Nanobody recognition of an HPt domain-containing protein

The target was an HPt domain-containing protein: MEHYKHINVELLNEVVDGSKELIRDLAEMFFNQAPIFSLQLDELNSKKDFVALGKLAHKIKGSVSTLGMDKIASKMKELETIAKQGLDQEKYPELIQYFKTTSKDAMVELNDLLKRL

The starting binder was a nanobody, numbered sequentially along its chain: QVQLVESGGSLVQPGGSLRLSCAASGRTSSLLAMGWFRQAPGKEREFVAAILLKSGYTNYADSAKGRFTLSRDNTKNTVYLQMNSLKPDDTAVYYCAAADVYSLRPDAEDFDYWGQGTQVTVSS

Predicted starting complex, target first:
């Protein structure tokens, strides 16, 4: 059984009800969206548009949760909560950097998962 | 930047059928999912069904499973909700929603674009 650091395969299979086609579709969409999310997070933080930053974090949380990426989802939930309140702004760069770095690692794992489908 | 227009809401008798349509216009190439929510008077808006536009994969609320069918026509940027075996409890304003992120979960916050709603009334 394949064991990944960033992808909970059991959870992902529950969400997609075992559909290999859905896993491929979600993975391809994430490959396209993750770099865009990274740029948008940086832009919204630099503009101090923290309400929008929190809304983006919420959307990212939903997408990565669907893919079984619980740790990334947890960090995006934290960013969502504090950004929507304008609190703990000194944490925003590290939470954003966590997403940027970890989503790349998750994409490597996701690509390996797709090869085994 | 995306506009959603619902149609097809009507008064029907219990056990009847109705087909709702939702057409998207504007910058539709960024849309990844479309779906339907509904809101009865005095209640919170609730998820009905959603479809991933690329794959056609659908997800339904328990209350809709077996009775409702969501489909899409990507050439027209339109989704259809076929509602069969309608019950008085299905009475609500039905809202079309669209998202530029993946969401198969019943979370309205994930949907960025909303129609103005179409009324469905099921009564004897």
């Amino acid at each position: 059984m394949e064991h990944y650091k960033h992808i909970n395969v059991e959870l992902l299979n529950e969400v997609v009800d075992g559909s290999k086609e859905l896993i491929r579709d979600l993975a391809e969409m994430f490959f396209n969206q993750a770099p865009i999310f990274s740029l948008q997070l940086d832009e919204l933080n630099s503009k101090k548009d923290f309400v929008a930053l929190g809304k983006l974090a919420h959307k990212i949380k939903g997408s990565v949760s669907t893919l079984g990426m619980d740790k990334i989802a947890s960090k995006m939930k934290e960013l969502e909560t504090i950004a929507k309140q304008g609190l703990d702004q000194e944490k925003y760069p590290e939470l954003i950097q966590y997403f940027k770095t970890t989503s790349k690692d998750a994409m490597v794992e996701l690509n390996d998962l797709l090869k085994r489908l | 930047q995306v506009q959603l227009v619902e149609s097809g809401g009507s008064l029907v008798q219990p056990g009847g059928s109705l087909r709702l349509s939702c057409a998207a216009s504007g910058r539709t190439s960024s849309l990844l999912a479309m779906g339907w929510f509904r809101q009865a008077p005095g209640k919170e808006r609730e998820f009905v069904a959603a479809i991933l536009l690329k794959s056609g994969y659908t997800n339904y609320a328990d209350s809709a499973k077996g009775r409702f069918t969501l489909s899409r026509d990507n050439t027209k940027n339109t989704v259809y909700l076929q509602m069969n075996s309608l019950k008085p409890d299905d009475t609500a304003v039905y809202y079309c929603a669209a998202a530029d992120v993946y969401s198969l979960r019943p979370d309205a916050e994930d949907f960025d674009y909303w129609g103005q709603g179409t009324q469905v009334t099921v009564s004897s």

All structures and changes in binding described here were predicted by computation, and none was measured.

Variant 1. The predicted affinity conferred by the binder swap p.Asp107Phe trailed that of the starting design, which remained the current lead. Asp107, in the CDR3 loop, had formed a hydrogen bond with target His58, whereas the variant could not be placed reliably on the target. A phenyl ring cannot replace that bond, which may explain the decline.

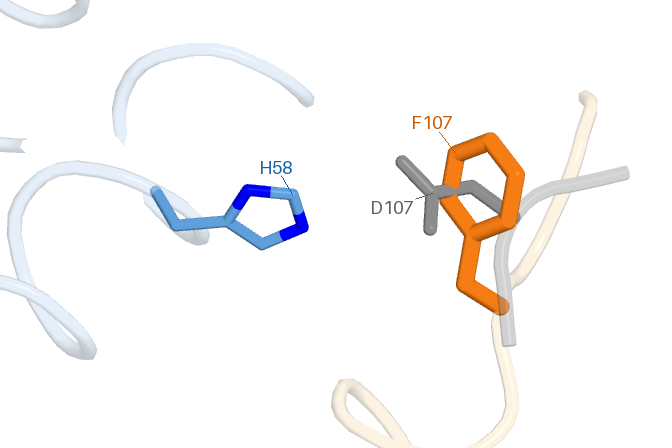
The p.Asp107Phe swap beside target His58, with the old side chain in gray, the new one in orange and the target in blue. In every panel, a dashed line is a polar contact in that particular model; a bond that most other predictions lack is treated as absent in the text.

Variant 2. For p.Tyr102His + p.Leu104Thr + p.Arg105Lys, binding was expected to fall below that of the current lead. In CDR3, Tyr102 had grazed target Leu26 and Ser63, Leu104 had just reached target Leu22, and Arg105 had lacked a steady partner. No dependable binding geometry emerged. Smaller, more polar residues may have suited the target's leucines poorly, but the swaps were not separated.

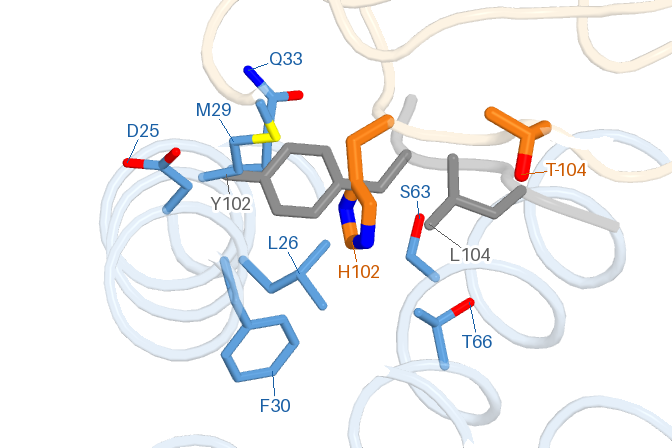
The p.Tyr102His + p.Leu104Thr swaps, with target Leu26, Met29, Ser63 and Thr66.

Variant 3. When p.Ser55Tyr + p.Arg105Ser was applied, association with the target was predicted to weaken greatly. Ser55, in CDR2, had rested against target Asp25, while Arg105 had made no lasting contact. The variant's placement was uncertain, so crowding by the large tyrosine ring was only a possible explanation.

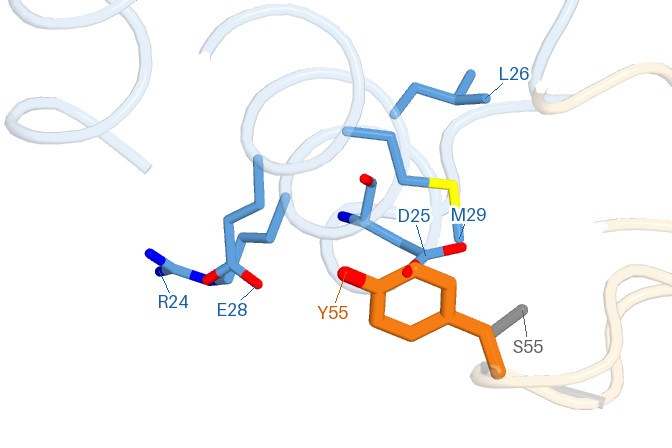
The p.Ser55Tyr swap laid onto the earlier design's pose, near target Arg24, Asp25 and Glu28.

Variant 4. With p.Asp107Ile + p.Asp110Tyr, the direction of predicted binding was steeply downward. Both CDR3 aspartates had been hydrogen-bonded to target His58, and the variant had no well-defined position on the target. Removing both carboxylates plausibly left that histidine without a suitable polar partner.

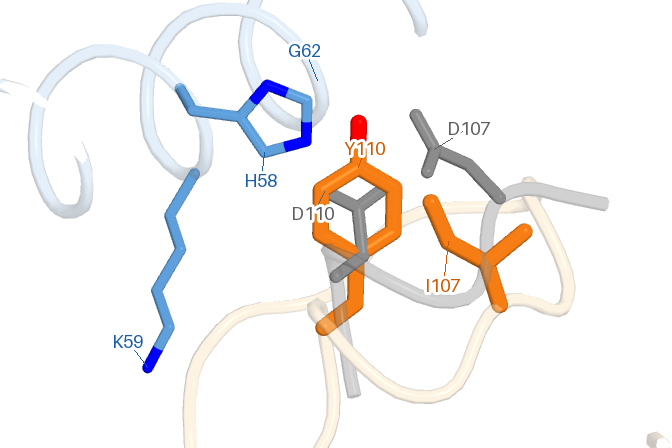
The p.Asp107Ile + p.Asp110Tyr swaps, with target His58, Lys59 and Gly62.

Variant 5. After p.Ser55Ile, the nanobody was predicted to bind about as before. Isoleucine kept the serine's contact with target Asp25 and also reached target Leu22. This nonpolar pairing brought no evident advantage by itself, and the starting design remained the current lead.

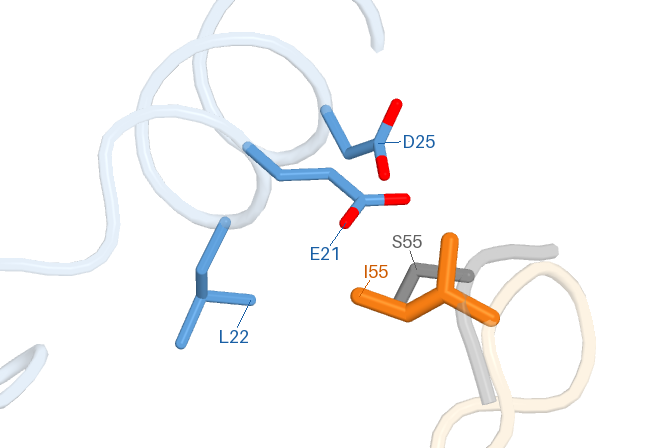
The p.Ser55Ile swap, with target Glu21, Leu22 and Asp25.

Variant 6. The p.Leu52Phe + p.Asp110Asn + p.Asp112Lys variant was modelled as associating far less readily than the current lead. Leu52 in CDR2 had brushed target Leu22 and Leu26, Asp110 had bonded to target His58, and Asp112 in CDR3 had formed a salt bridge with target Lys59. No trustworthy arrangement was found. Reversing the charge at 112 could have turned attraction into repulsion, although the other swaps may have contributed.

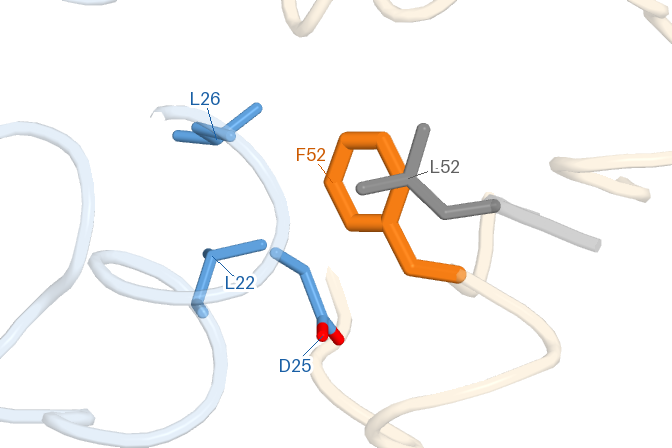
The p.Leu52Phe swap, with target Leu22, Asp25 and Leu26.

Variant 7. The computed affinity conferred by p.Leu52Gly + p.Lys54His + p.Tyr57Ile fell far short of the current lead's. These CDR2 swaps removed the lightly engaged Leu52, the Lys54 that formed a salt bridge with target Glu28, and the Tyr57 ring that lay against target Leu22. The new contacts could not be established, but the loop may have lost charge pairing and nonpolar surface together.

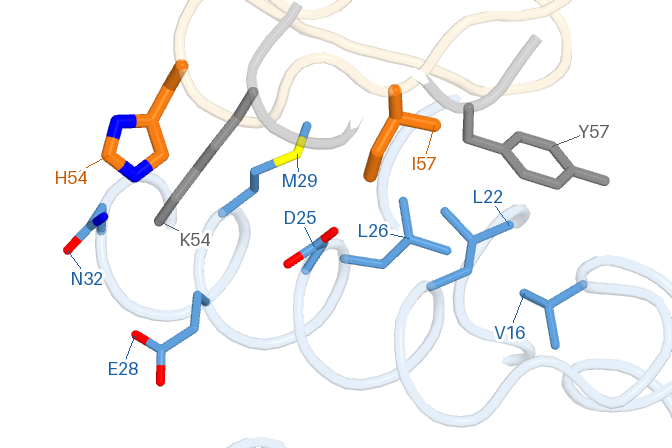
The p.Lys54His + p.Tyr57Ile swaps, with target Val16, Leu22, Asp25 and Glu28.

Variant 8. For p.Lys54Arg + p.Ser55Ile + p.Leu104Tyr, binding was expected to rise sharply, and the variant became the current lead. Arg54 kept the salt bridge to target Glu28 and added one to Asp25, while Ile55 met target Glu21 and Leu22 as well as Asp25. Where Leu104 had only skimmed target Leu22, Tyr104 lay against target Val15, Ser65 and Thr66, with a backbone hydrogen bond to Thr66. Binder Tyr102 also gained contact with that threonine. Since p.Ser55Ile alone had changed little, the gain probably involved the broad ring at 104, the wider-reaching charge at 54, or both.

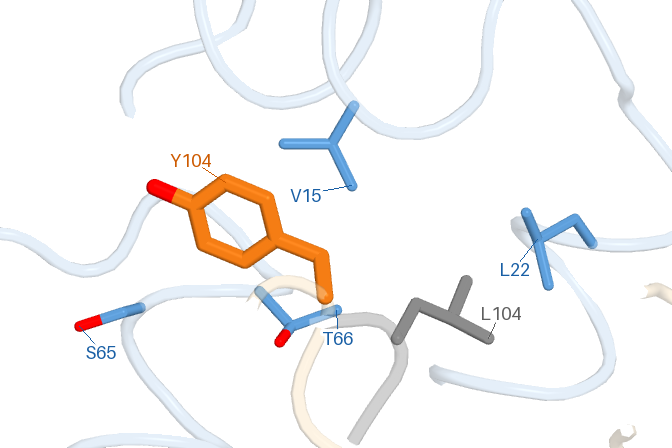
The p.Leu104Tyr swap, with target Val15, Leu22, Ser65 and Thr66.

Variant 9. When p.Leu52His + p.Tyr102Phe + p.Tyr104Ala was applied to the new lead, modelled binding weakened greatly. Residue 52 exchanged contact with target Met29 for contact with Leu22 and a hydrogen bond to Asp25. Phe102 kept target Leu26 but lost Thr66, and Ala104 retained only target Val15 and the backbone bond to Thr66. Binder Ser103 left target Gly62, while binder Glu109 gained a hydrogen bond to target His58. The new polar bonds apparently did not make up for the thinner CDR3 packing.

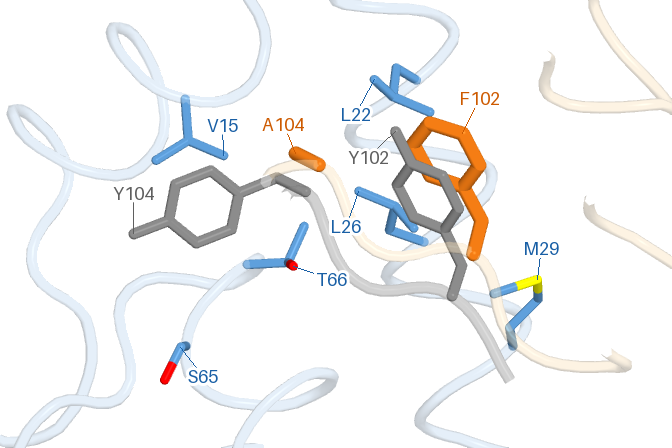
The p.Tyr102Phe + p.Tyr104Ala swaps, with target Val15, Leu26, Ser65 and Thr66.

Variant 10. With p.Tyr57Asn + p.Asp107Leu + p.Glu109Gly, predicted binding moved sharply downward. Tyr57 had leaned on target Leu22, and Asp107 had bonded to target His58. Glu109, in CDR3, had touched that histidine and formed a salt bridge with target Lys84, despite lying near the like charge of target Glu80. The complex was too uncertain to interpret, but any relief of that repulsion was presumably outweighed by the interactions removed.

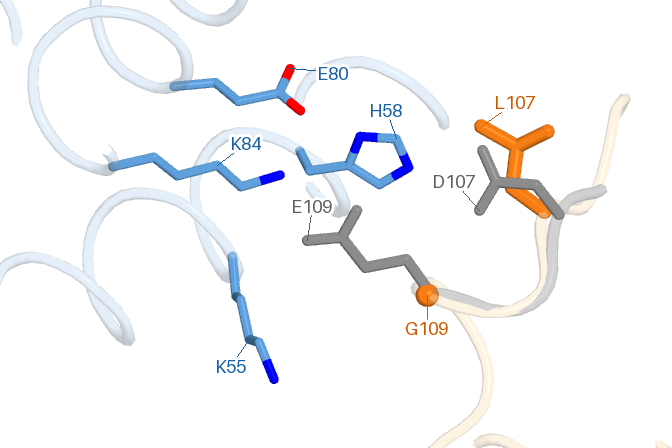
The p.Asp107Leu + p.Glu109Gly swaps laid onto the earlier design's pose, with target Lys55, His58, Glu80 and Lys84.

Variant 11. After p.Tyr102Phe alone, the nanobody was predicted to bind more tightly, and it became the current lead. Tyr102 had contacted target Leu26 and Thr66. Phe102 added target Met29, Phe30, Gln33 and Ser63, with backbone hydrogen bonding to Ser63. Losing the hydroxyl probably let the ring settle into a largely nonpolar pocket, a fit not seen alongside the other swaps of variant 9. Elsewhere, binder Leu32, Arg54 and Tyr57 gained target Gln33, Met29 and Val15, respectively, while Leu52 lost target Met29 and Ile55 lost target Glu21 and Asp25.

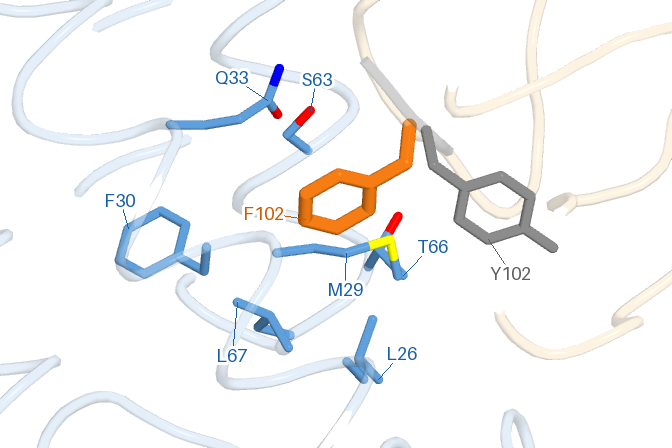
The p.Tyr102Phe swap, with target Leu26, Met29, Phe30, Gln33, Ser63 and Thr66.

Variant 12. The p.Ile55Met + p.Ser103Asn + p.Asp107Thr variant was expected to associate less readily than the current lead. Met55 reached target Glu21 and Asp25 in addition to Leu22, Asn103 stayed against target Gly62, and Thr107 preserved the hydrogen bond to target His58. Binder Tyr57 traded packing against target Val15 for a bond to its backbone and contact with Leu22. Target Met29 lost binder Phe102 but regained Leu52, and binder Leu32 parted from target Gln33. These mixed changes did not clearly explain the decline.

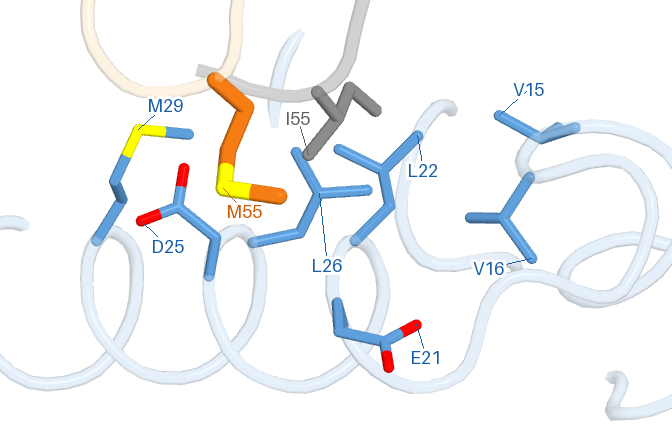
The p.Ile55Met swap, with target Glu21, Leu22 and Asp25.

Variant 13. The predicted affinity conferred by p.Ala33Leu + p.Asp110Val exceeded that of the current lead, and both swaps were carried forward. Asp110 had by then been only marginally in touch with target His58 and Lys59, whereas Val110 sat against that lysine, perhaps using its hydrocarbon stem. Residue 33, in CDR1, had no steady target contact before or after, though an indirect effect on loop shape remained possible. Binder Phe102 lost its bond to the backbone of target Ser63. Neither swap could be credited alone.

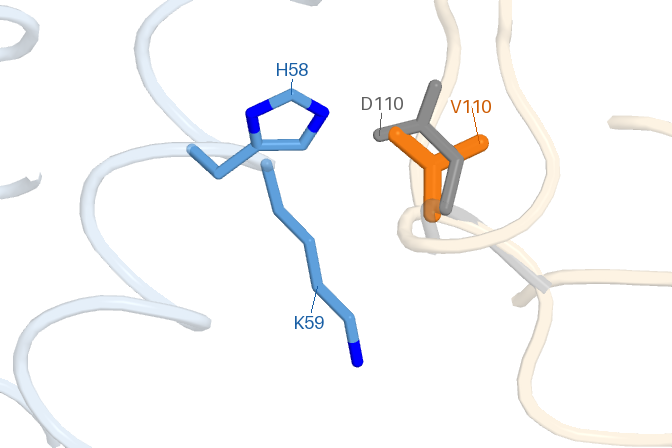
The p.Asp110Val swap, with target His58 and Lys59.

Variant 14. For p.Phe102Arg + p.Tyr104Trp, binding was expected to fall steeply. Phe102 had nestled among target Leu26, Met29, Phe30, Ser63, Thr66 and Leu67, and Tyr104 had covered target Leu11, Val15, Ser65 and Thr66. The variant found no convincing fit. Burying a charge in the nonpolar pocket was probably costly, and tryptophan may have been too bulky for the adjoining patch.

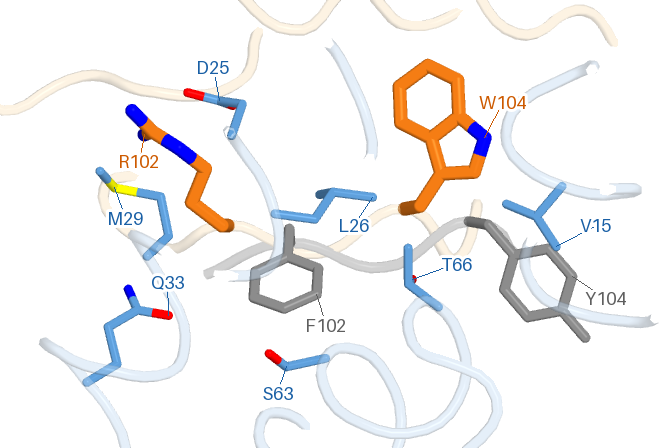
The p.Phe102Arg + p.Tyr104Trp swaps, with target Val15, Leu26, Met29, Ser63 and Thr66.

Variant 15. When p.Tyr57Phe + p.Val101Ala + p.Tyr104Glu was applied, the modelled hold on the target weakened greatly. Residue 57 slipped from resting on target Val15 to merely grazing Val15 and Leu22. In CDR3, Ala101 kept target Lys59 but lost Phe37. Glu104 retained target Val15 and Thr66, including the backbone bond, but lost Leu11 and Ser65. Packing diminished at all three sites, so the cost may have been shared.

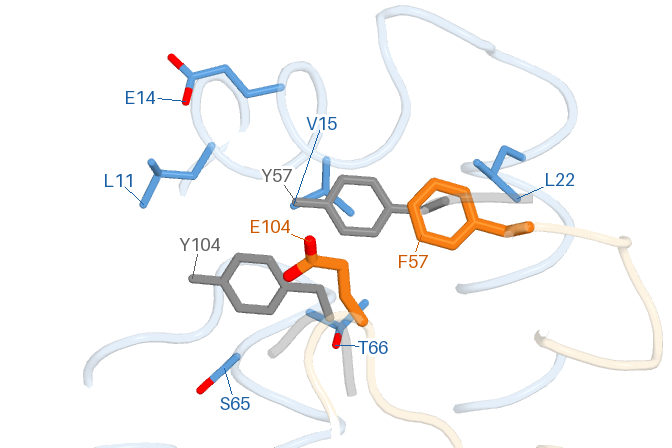
The p.Tyr57Phe + p.Tyr104Glu swaps, with target Leu11, Glu14, Val15, Leu22, Ser65 and Thr66.

Variant 16. With p.Leu32Ile + p.Arg54Thr, the direction of computed binding was downward. Leu32, in CDR1, had pressed against target Met29 and Gln33, and Arg54 against the same methionine, but their replacements scarcely reached these partners. Binder Ile55 lost target Leu22, and Tyr104 lost target Leu11. Binder Tyr57 shifted as in variant 12, and binder Asp100 gained a salt bridge to target Lys59. Side chains that branch close to the backbone may have lacked the reach to cover target Met29.

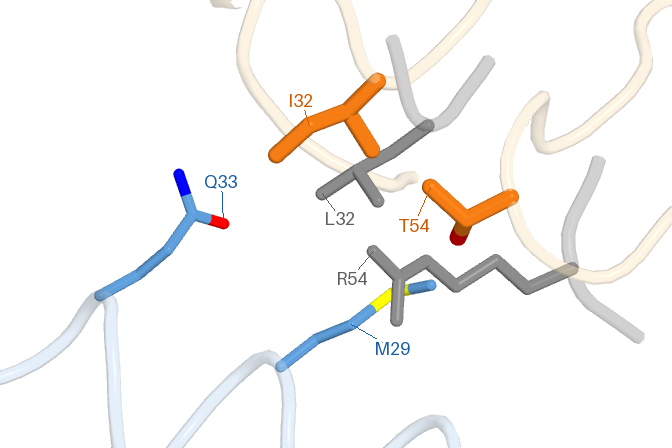
The p.Leu32Ile + p.Arg54Thr swaps, with target Met29 and Gln33.

Variant 17. After p.Tyr104Ala + p.Asp107Ser, the nanobody was predicted to bind more loosely than the current lead. Ala104 kept its contact and backbone bond with target Thr66 but gave up Leu11, Val15 and Ser65. Ser107 still formed a hydrogen bond with target His58 but no longer packed against it. Because both bonds survived, lost side-chain packing was the likelier cause.

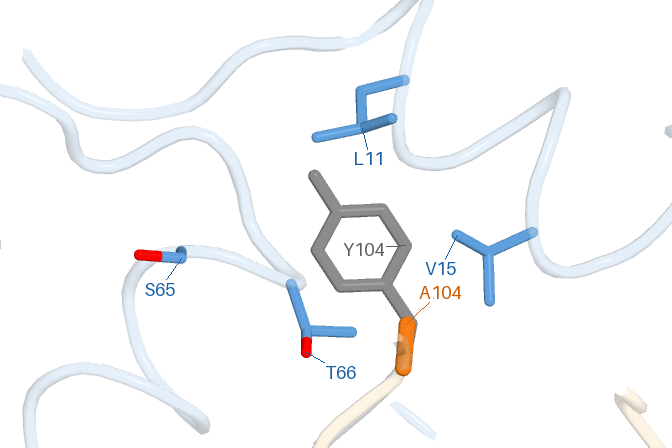
The p.Tyr104Ala swap, with target Leu11, Val15, Ser65 and Thr66.

The best design was variant 13, which carried p.Ala33Leu + p.Lys54Arg + p.Ser55Ile + p.Tyr102Phe + p.Leu104Tyr + p.Asp110Val. Its interface was modelled with confidence, and its predicted binding was far better than that of the starting design.

Its sequence was: QVQLVESGGSLVQPGGSLRLSCAASGRTSSLLLMGWFRQAPGKEREFVAAILLRIGYTNYADSAKGRFTLSRDNTKNTVYLQMNSLKPDDTAVYYCAAADVFSYRPDAEVFDYWGQGTQVTVSS

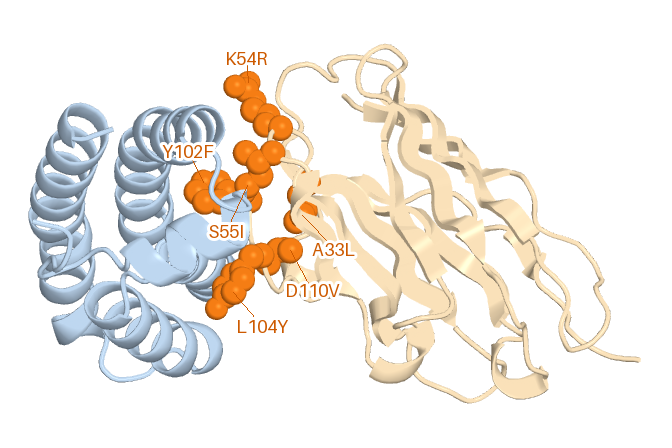
The whole final complex, with the target in pale blue, the binder in pale orange and the side chains that differ from the start as orange spheres.

Against this helical surface, the predictions favored an interface centered on two aromatic CDR3 residues. Phenylalanine at binder position 102 filled the pocket around target Leu26, Met29 and Phe30, and was the only improvement shown by a swap made alone. Tyrosine at 104 spread across target Leu11, Val15, Ser65 and Thr66. Around them, the favored side chains had enough reach to cover nonpolar surface: Leu32 and Arg54 on target Met29, Ile55 on target Leu22, Tyr57 on target Val15 and Val101 on target Phe37.

At the polar edge, the predictions favored acidic residues at binder positions 107, 109 and 112, facing target His58, Lys84 and Lys59, respectively, while position 110 accepted valine. They disfavored hydrophobic residues at 107. On the less direct evidence of combined swaps, they also disfavored a positive charge at 102 or 112, a small, acidic or oversized residue at 104, and shorter side chains at 54, 57 and 101.